User: The target is a Nudix hydrolase domain-containing protein from the Parcubacteria group.

Target sequence: MPNYEKFMISQVGVWVKDGKVLILEDASKPGLYVIPGGRIDEQEEAEVAFARELKEEIGMDVFEKGEHLMTYPWYAGERKVPYCAVAYRITSDHADIQLSFEHLQYKWITQEEINDYNYIWPCTAEMLRKGFERKEI

Starting minibinder: SEEERELLAEVKRRMIELAAKKGVEIPPEVLDNPEAVARFFYYHVGQDEEPNPEEYLIKKLLRRLKQ

Co-folded model of the target and the binder:
């Protein structure tokens, strides 16, 4: 019997503010960067998981989830784990970024600086670029 | 604070057990500094790409320690 593939879903929030986008340096792979977000806990609703991860990773209590920017499935690492990242635009007036131990530092970078950094996932740079795109309609 | 000491102690117990299962040696100087414990965990111990309940619990405890 054929079986459908089962993907590990991560949701990430692309936060562009004042011409810059937020990236975080991963503690498990120093020098590599990610977009804030994460996985869905067992039996957790996706919207709840997204808000929980943003609060846990950057201390963000309040935000607006905007448009879907990108969905990117791939097979990660040597074990070829089926992974799928879903990027949303977010906006927030949150000012005080408070990191967990999962990240070493944060940076606000311009669109031109995206290629100055290295990322854990193959899709991150494109997700960041989509955050600077304006959608009409 | 007392809660932070209890959280760190729980992280240490769990990390010692997980590191032993993985054959990873923990330098003794790591164990009493929350930032050193966390950096050692993320860099040397908790690098499985598949879901791991033991790693997940340590990650949750480390988030509470920082915050």
């Amino acid at each position: 019997m054929p079986n459908y593939e089962k993907f590990m879903i991560s949701q990430v929030g692309v936060w562009v503010k004042d011409g810059k986008v937020l990236i975080l340096e991963d503690a498990s792979k120093p020098g590599l960067y990610v977009i804030p977000g994460g996985r869905i806990d067992e039996q957790e609703e996706a919207e709840v998981a997204f808000a929980r991860e943003l609060k846990e990773e950057i201390g963000m209590d309040v935000f607006e989830k905007g448009e879907h920017l990108m969905t990117y499935p791939w097979y990660a690492g040597e074990r070829k784990v089926p992974y799928c990242a879903v990027a949303y635009r977010i906006t927030s007036d949150h000012a005080d970024i408070q990191l967990s131990f999962e990240h070493l530092q944060y940076k606000w970078i311009t669109q031109e600086e995206i290629n100055d950094y290295n990322y854990i996932w193959p899709c991150t740079a494109e997700m960041l670029r989509k955050g600077f795109e304006r959608k009409e309609i | 604070s007392e809660e932070e000491r209890e959280l760190l102690a729980e992280v240490k117990r769990r990390m010692i057990e997980l590191a032993a299962k993985k054959g990873v040696e923990i330098p003794p100087e790591v164990l009493d500094n929350p930032e050193a414990v966390a950096r050692f965990f993320y860099y040397h111990v908790g690098q499985d790409e598949e879901p791991n309940p033991e790693e997940y619990l340590i990650k949750k405890l480390l988030r509470r320690l920082k915050q």

All structures and binding outcomes here are computed predictions, not experimental measurements.

What does Y42->D/E49->Y/L65->R do to the binder?

Expert: It is predicted to weaken binding. In the starting binder, Y42 on helix 2 lies against target A27, S28, F101 and E102, L65 on helix 3 also meets F101, and loop residue E49 only grazes the target. The variant cannot be placed reliably. Putting charges beside a phenyl ring is a plausible cause, though the three effects cannot be separated.

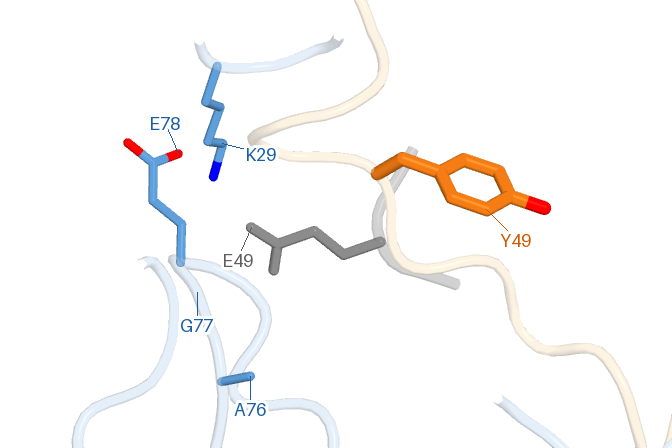
E49->Y is overlaid on the earlier pose near target K29, A76, G77 and E78, with the old side chain gray, the new one orange and target residues blue. In every panel, a dashed line is a polar contact in that particular model; only those that persist from model to model count as bonds in the text.

User: What about E35->W/L65->V?

Expert: This design is inferior by the score. Binder E35, on helix 2, and L65 both touch target F101, and the pose becomes uncertain once they are replaced. Tryptophan may crowd the ring, or valine may fall short of it.

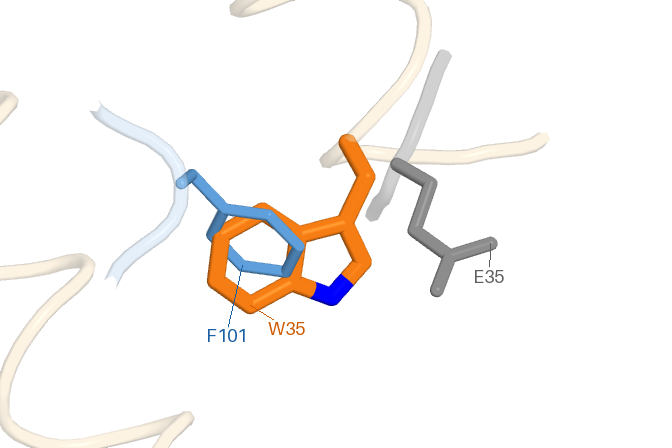
E35->W is overlaid on the earlier pose beside target F101.

User: And L65->A alone?

Expert: It is predicted to be harmful. No dependable pose emerges, but alanine probably cannot cover target F101 as the longer leucine does.

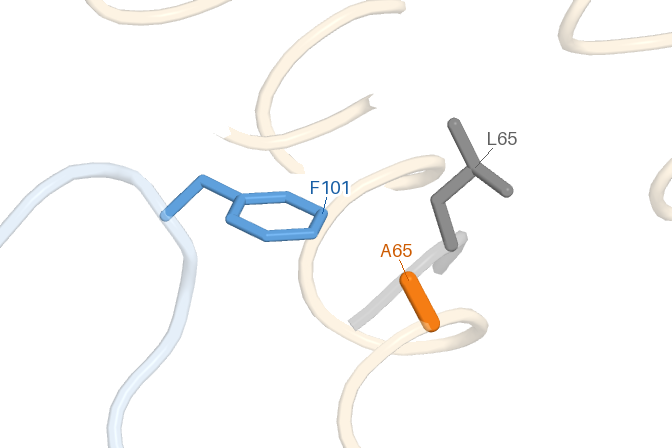
L65->A is shown with target F101, using the earlier pose.

User: How does Y56->P, in helix 3, fare?

Expert: The design is predicted to bind more weakly. Binder Y56 rests against target D41 and hydrogen-bonds to it. Proline cannot donate that bond and tends to disrupt helices, either of which could explain why the variant has no clear placement.

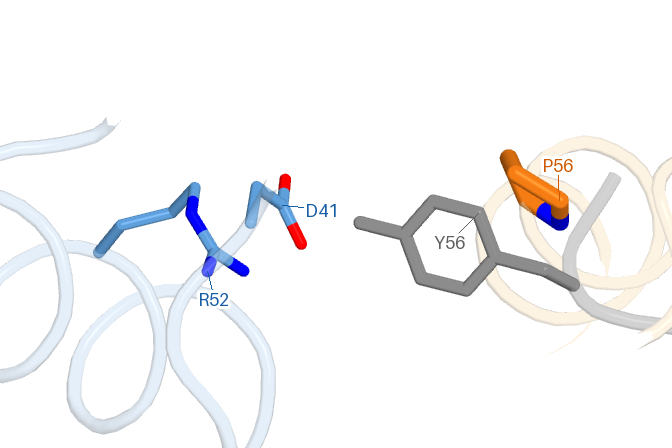
Y56->P is overlaid on the earlier pose near target D41 and R52.

User: What happens with E35->I?

Expert: It is predicted to weaken binding, and the pose is unresolved. Glutamate's flexible stem may fit against target F101 in a way that branched isoleucine cannot, despite its greater hydrophobicity. The starting design remains the parent sequence.

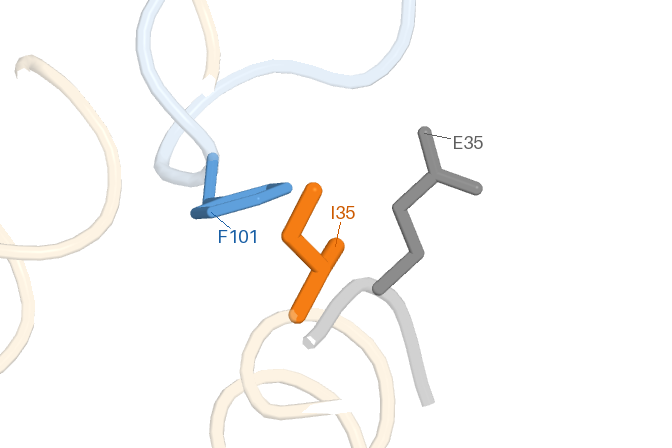
E35->I appears beside target F101 in the earlier pose.

User: What about Y43->K, in helix 2?

Expert: This design is superior by the score and becomes the parent sequence. Binder Y43 leans on target P30, whereas K43 only brushes target A27. The contacts do not explain the gain.

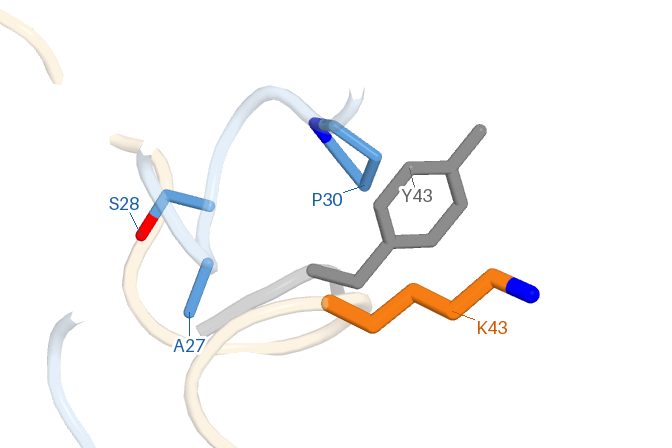
Y43->K is shown with target A27, S28 and P30.

User: With K43 in place, what does E50->W do in the loop?

Expert: It is predicted to weaken binding greatly. Binder E50 forms a salt bridge with target R79 and touches V81, while the variant has no trustworthy pose. Tryptophan cannot supply the negative charge, which may matter in this version of the loop.

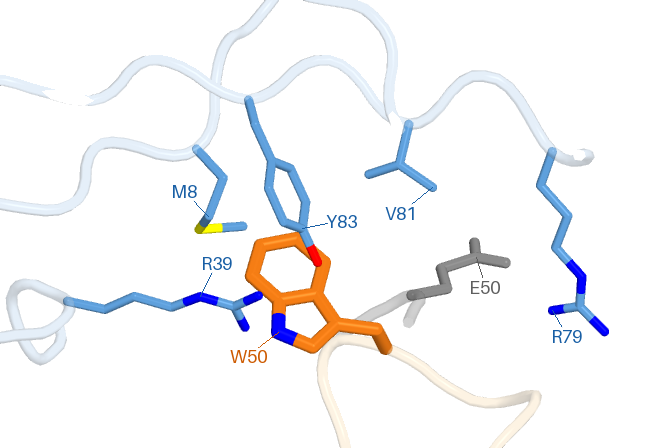
E50->W is overlaid on the earlier pose among target M8, R39, R79, V81 and Y83.

User: And the loop pair D48->E/E50->W?

Expert: The pair is inferior by the score to the parent sequence. Binder E48 keeps the salt bridge that D48 makes with target R79. W50 lies against target M8 and V81, but position 50 no longer pairs with R79. The longer acid at 48 appears to soften the cost of tryptophan without cancelling it.

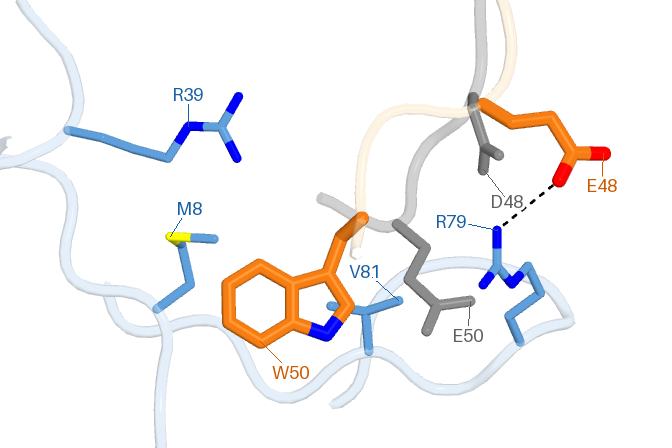
D48->E/E50->W is shown with target M8, R39, R79 and V81.

User: How does A38->L/K66->T turn out?

Expert: It is predicted to be very harmful. Binder A38, on helix 2, sits against target F101, while K66, on helix 3, hydrogen-bonds to the target's L99 backbone and lies along S100 and F101. The variant cannot be positioned with confidence. Leucine may be too bulky, threonine too short, or both.

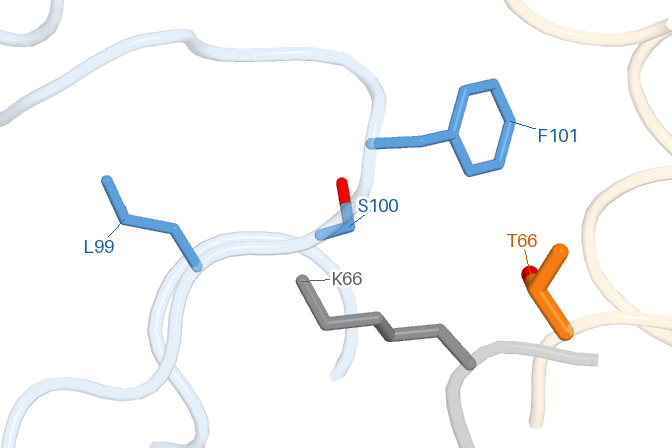
K66->T is shown with target L99, S100 and F101.

User: What does E55->Y, in helix 3, do?

Expert: This design is predicted to bind far more weakly. Binder E55 has no consistent contact with the target and the variant's pose is uncertain, so the contacts offer no explanation.

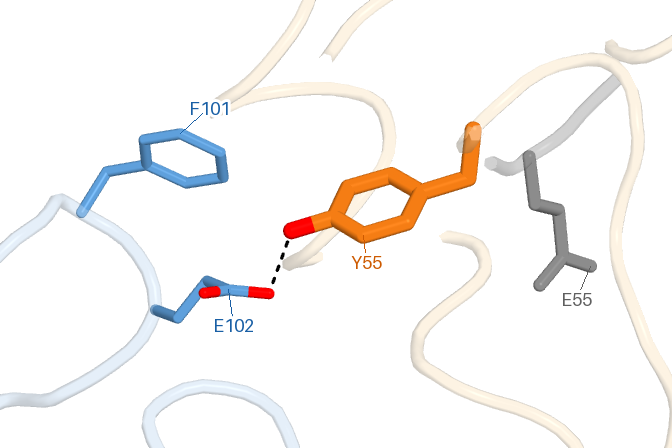
E55->Y is shown with target F101 and E102.

User: What about V37->M/E50->W/P51->D?

Expert: The combination is predicted to strengthen binding and becomes the parent sequence. In a shifted pose, binder W50 rests on target A76 and V81, and its backbone hydrogen-bonds to target R39. Binder position 51 trades contact with target M8 for a salt bridge with R79. Position 37, on helix 2, makes no lasting contact before or after.

Elsewhere, binder R39 reaches target F101 and binder Q47 gains contacts with target S28 and K29, while hydrogen bonds to target Y83 and L99 disappear. D51 plausibly takes over the charge pairing of E50, freeing position 50 for a large ring, but no design isolates its contribution.

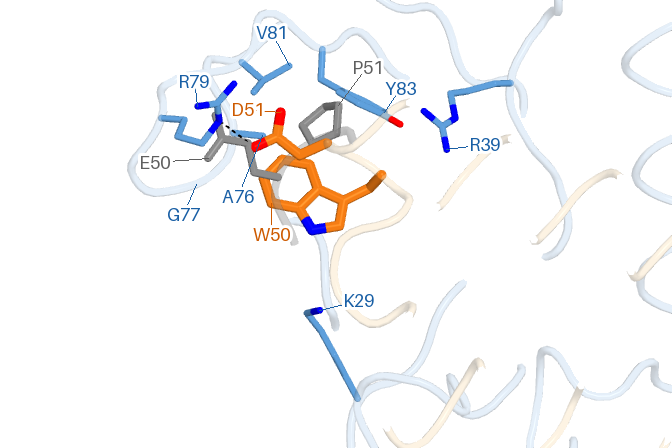
E50->W/P51->D is shown near target R39, A76, R79 and V81, with the old binder overlaid on the new pose.

User: How does A38->K/R63->I compare with that?

Expert: It is inferior by the score. Binder R63, on helix 3, forms salt bridges with target E53, E56, E57 and E102. As the pose shifts, I63 touches target E56, F101 and E102 but offers no charge, and K38 keeps alanine's contact with F101. Leaving the acidic cluster without its arginine is a likely cost, although K38 may contribute.

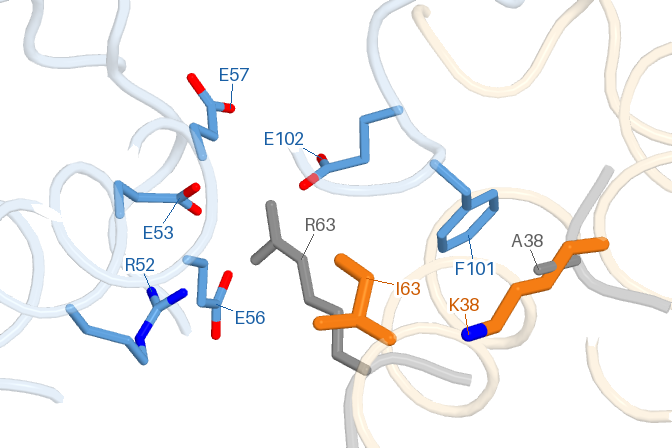
A38->K/R63->I is shown with target R52, E53, E56, E57, F101 and E102.

User: What happens with Y42->L?

Expert: It is predicted to weaken binding sharply. Binder Y42 spans target A27, F101 and E102, and with leucine no reliable pose is found. This spot seems to need tyrosine's broad ring or its hydroxyl, beyond simple hydrophobicity.

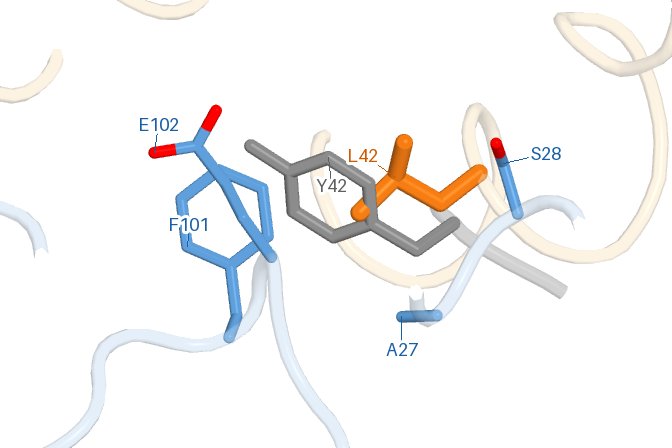
Y42->L is shown with target A27, S28, F101 and E102.

User: And R63->K?

Expert: The design is predicted to bind more weakly. Binder K63 keeps the salt bridges with target E53, E56 and E102 but loses the one with E57, and it still sits near the positive target R52. Arginine's wide guanidinium group probably spans these acids better than lysine's single amine.

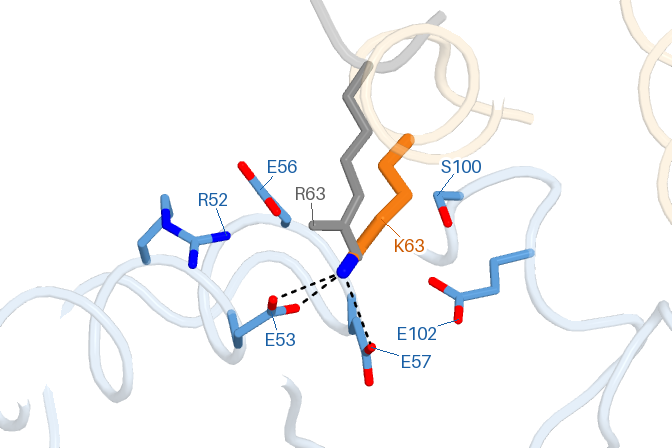
R63->K is shown among target R52, E53, E56, E57 and E102.

User: What does L18->F/E55->Y do?

Expert: It is predicted to be helpful, and both substitutions enter the parent sequence. Neither binder position 18, on helix 1, nor 55 steadily touches the target before or after. Elsewhere, binder P34 gains contact with target F101 and binder Y42 with target S28. The binder's Q47 backbone switches its hydrogen bond from target K29 to Y83, and binder R39 leaves F101.

The effect may be indirect, through the way the helices settle. E55->Y alone is predicted to be very harmful in an earlier parent sequence, so either F18 or the intervening substitutions could account for the difference.

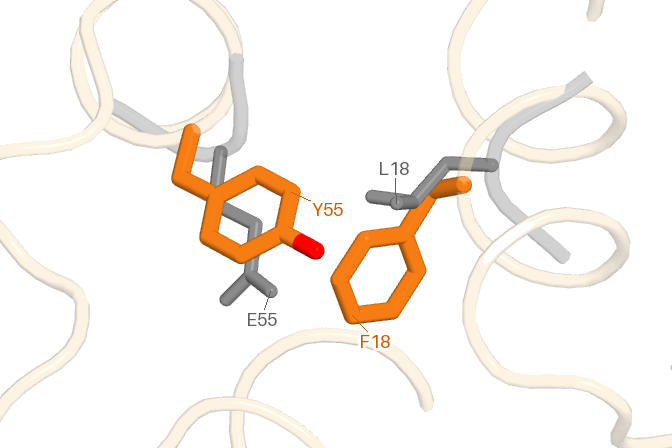
L18->F/E55->Y is shown with no target residue near enough to draw.

User: How about W50->D/Y56->R?

Expert: This design is far inferior by the score. Binder D50 forms a salt bridge with target R39 in place of the backbone hydrogen bond from W50. Binder Y56 lies against target R39 and D41 and hydrogen-bonds to D41, whereas R56 holds no stable contact despite a charge that could suit aspartate. Losing tyrosine may be the main cost, consistent with Y56->P, but the tryptophan goes at the same time.

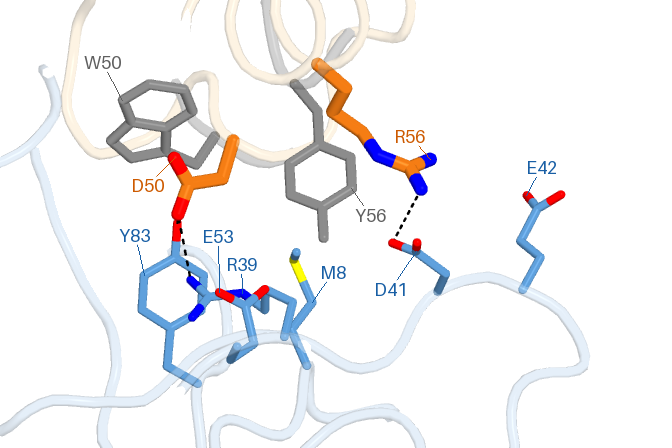
W50->D/Y56->R is shown with target M8, R39, D41 and Y83.

User: What does P34->I, in helix 2, do?

Expert: The design is predicted to bind more tightly and becomes the parent sequence. Both proline and isoleucine touch target F101. Binder K43 now reaches target P30 and W50 regains target A76 and V81, while binder Q47 loses contacts with target Y83 and I120. Isoleucine may fit the phenyl ring better or subtly reposition the helix.

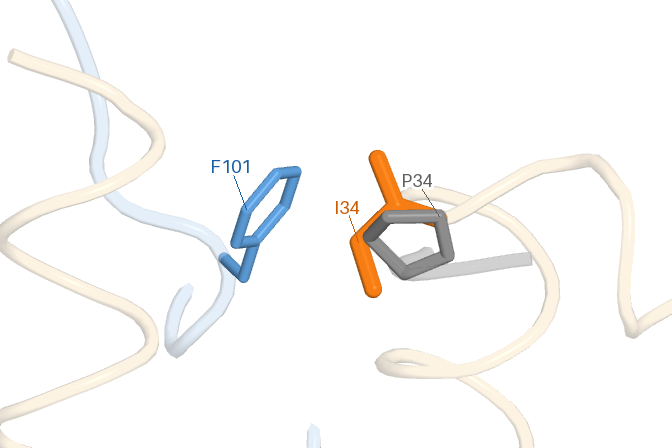
P34->I is shown beside target F101.

User: And K66->I?

Expert: It is predicted to be very harmful, so K66 stays. Binder I66 still meets target F101 but loses lysine's contact with S100 and its hydrogen bond to the L99 backbone. Binder E35 also loses contact with F101. Lysine probably suits this site because its long stem lies along the target while its amine reaches a backbone carbonyl.

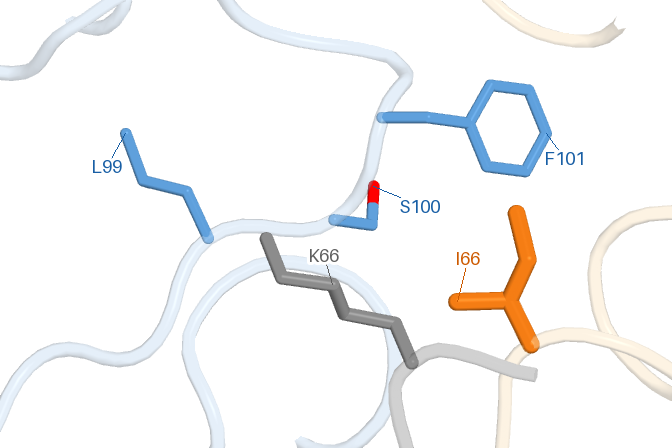
K66->I is shown with target L99, S100 and F101.

User: Which design is best overall?

Expert: The one carrying L18->F/P34->I/V37->M/Y43->K/E50->W/P51->D/E55->Y. It is far superior by the score to the starting design, and its interface is predicted with confidence.

Final sequence: SEEERELLAEVKRRMIEFAAKKGVEIPPEVLDNIEAMARFFYKHVGQDEWDNPEYYLIKKLLRRLKQ

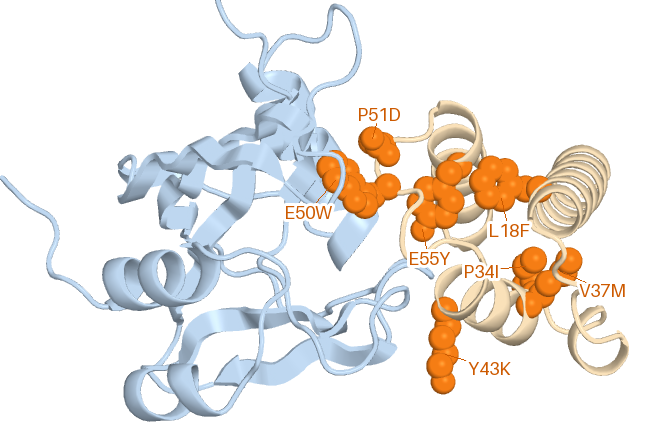
The final complex shows the target in pale blue and the binder in pale orange, with side chains that differ from the start as orange spheres.

User: What does this target want from a binder?

Expert: The predictions favor a close fit around target F101, supplied by binder I34, E35, A38, Y42, L62 and K66. Shape appears to matter as well as hydrophobicity: isoleucine is preferred to proline at 34, but glutamate to isoleucine at 35 and tyrosine to leucine at 42. Leucine is preferred to alanine at 65 in the starting design, although it is not among the final contacts.

They also favor specific polar partners: arginine at 63 for target E53, E56, E57 and E102, lysine at 66 for the target's L99 backbone, and tyrosine at 56 for target D41. In the binder's loop, W50 covers target A76, V81 and Y83 while D51 pairs with target R79, an arrangement that arrives together with M37. Binder K43 and the F18/Y55 pair are favored for reasons the contacts leave unclear.

The predictions argue against proline at 56, against replacing R63 even with lysine, against trading Y42 or K66 for a branched hydrophobic side chain, and against removing the acid at 50 without giving target R79 a replacement partner.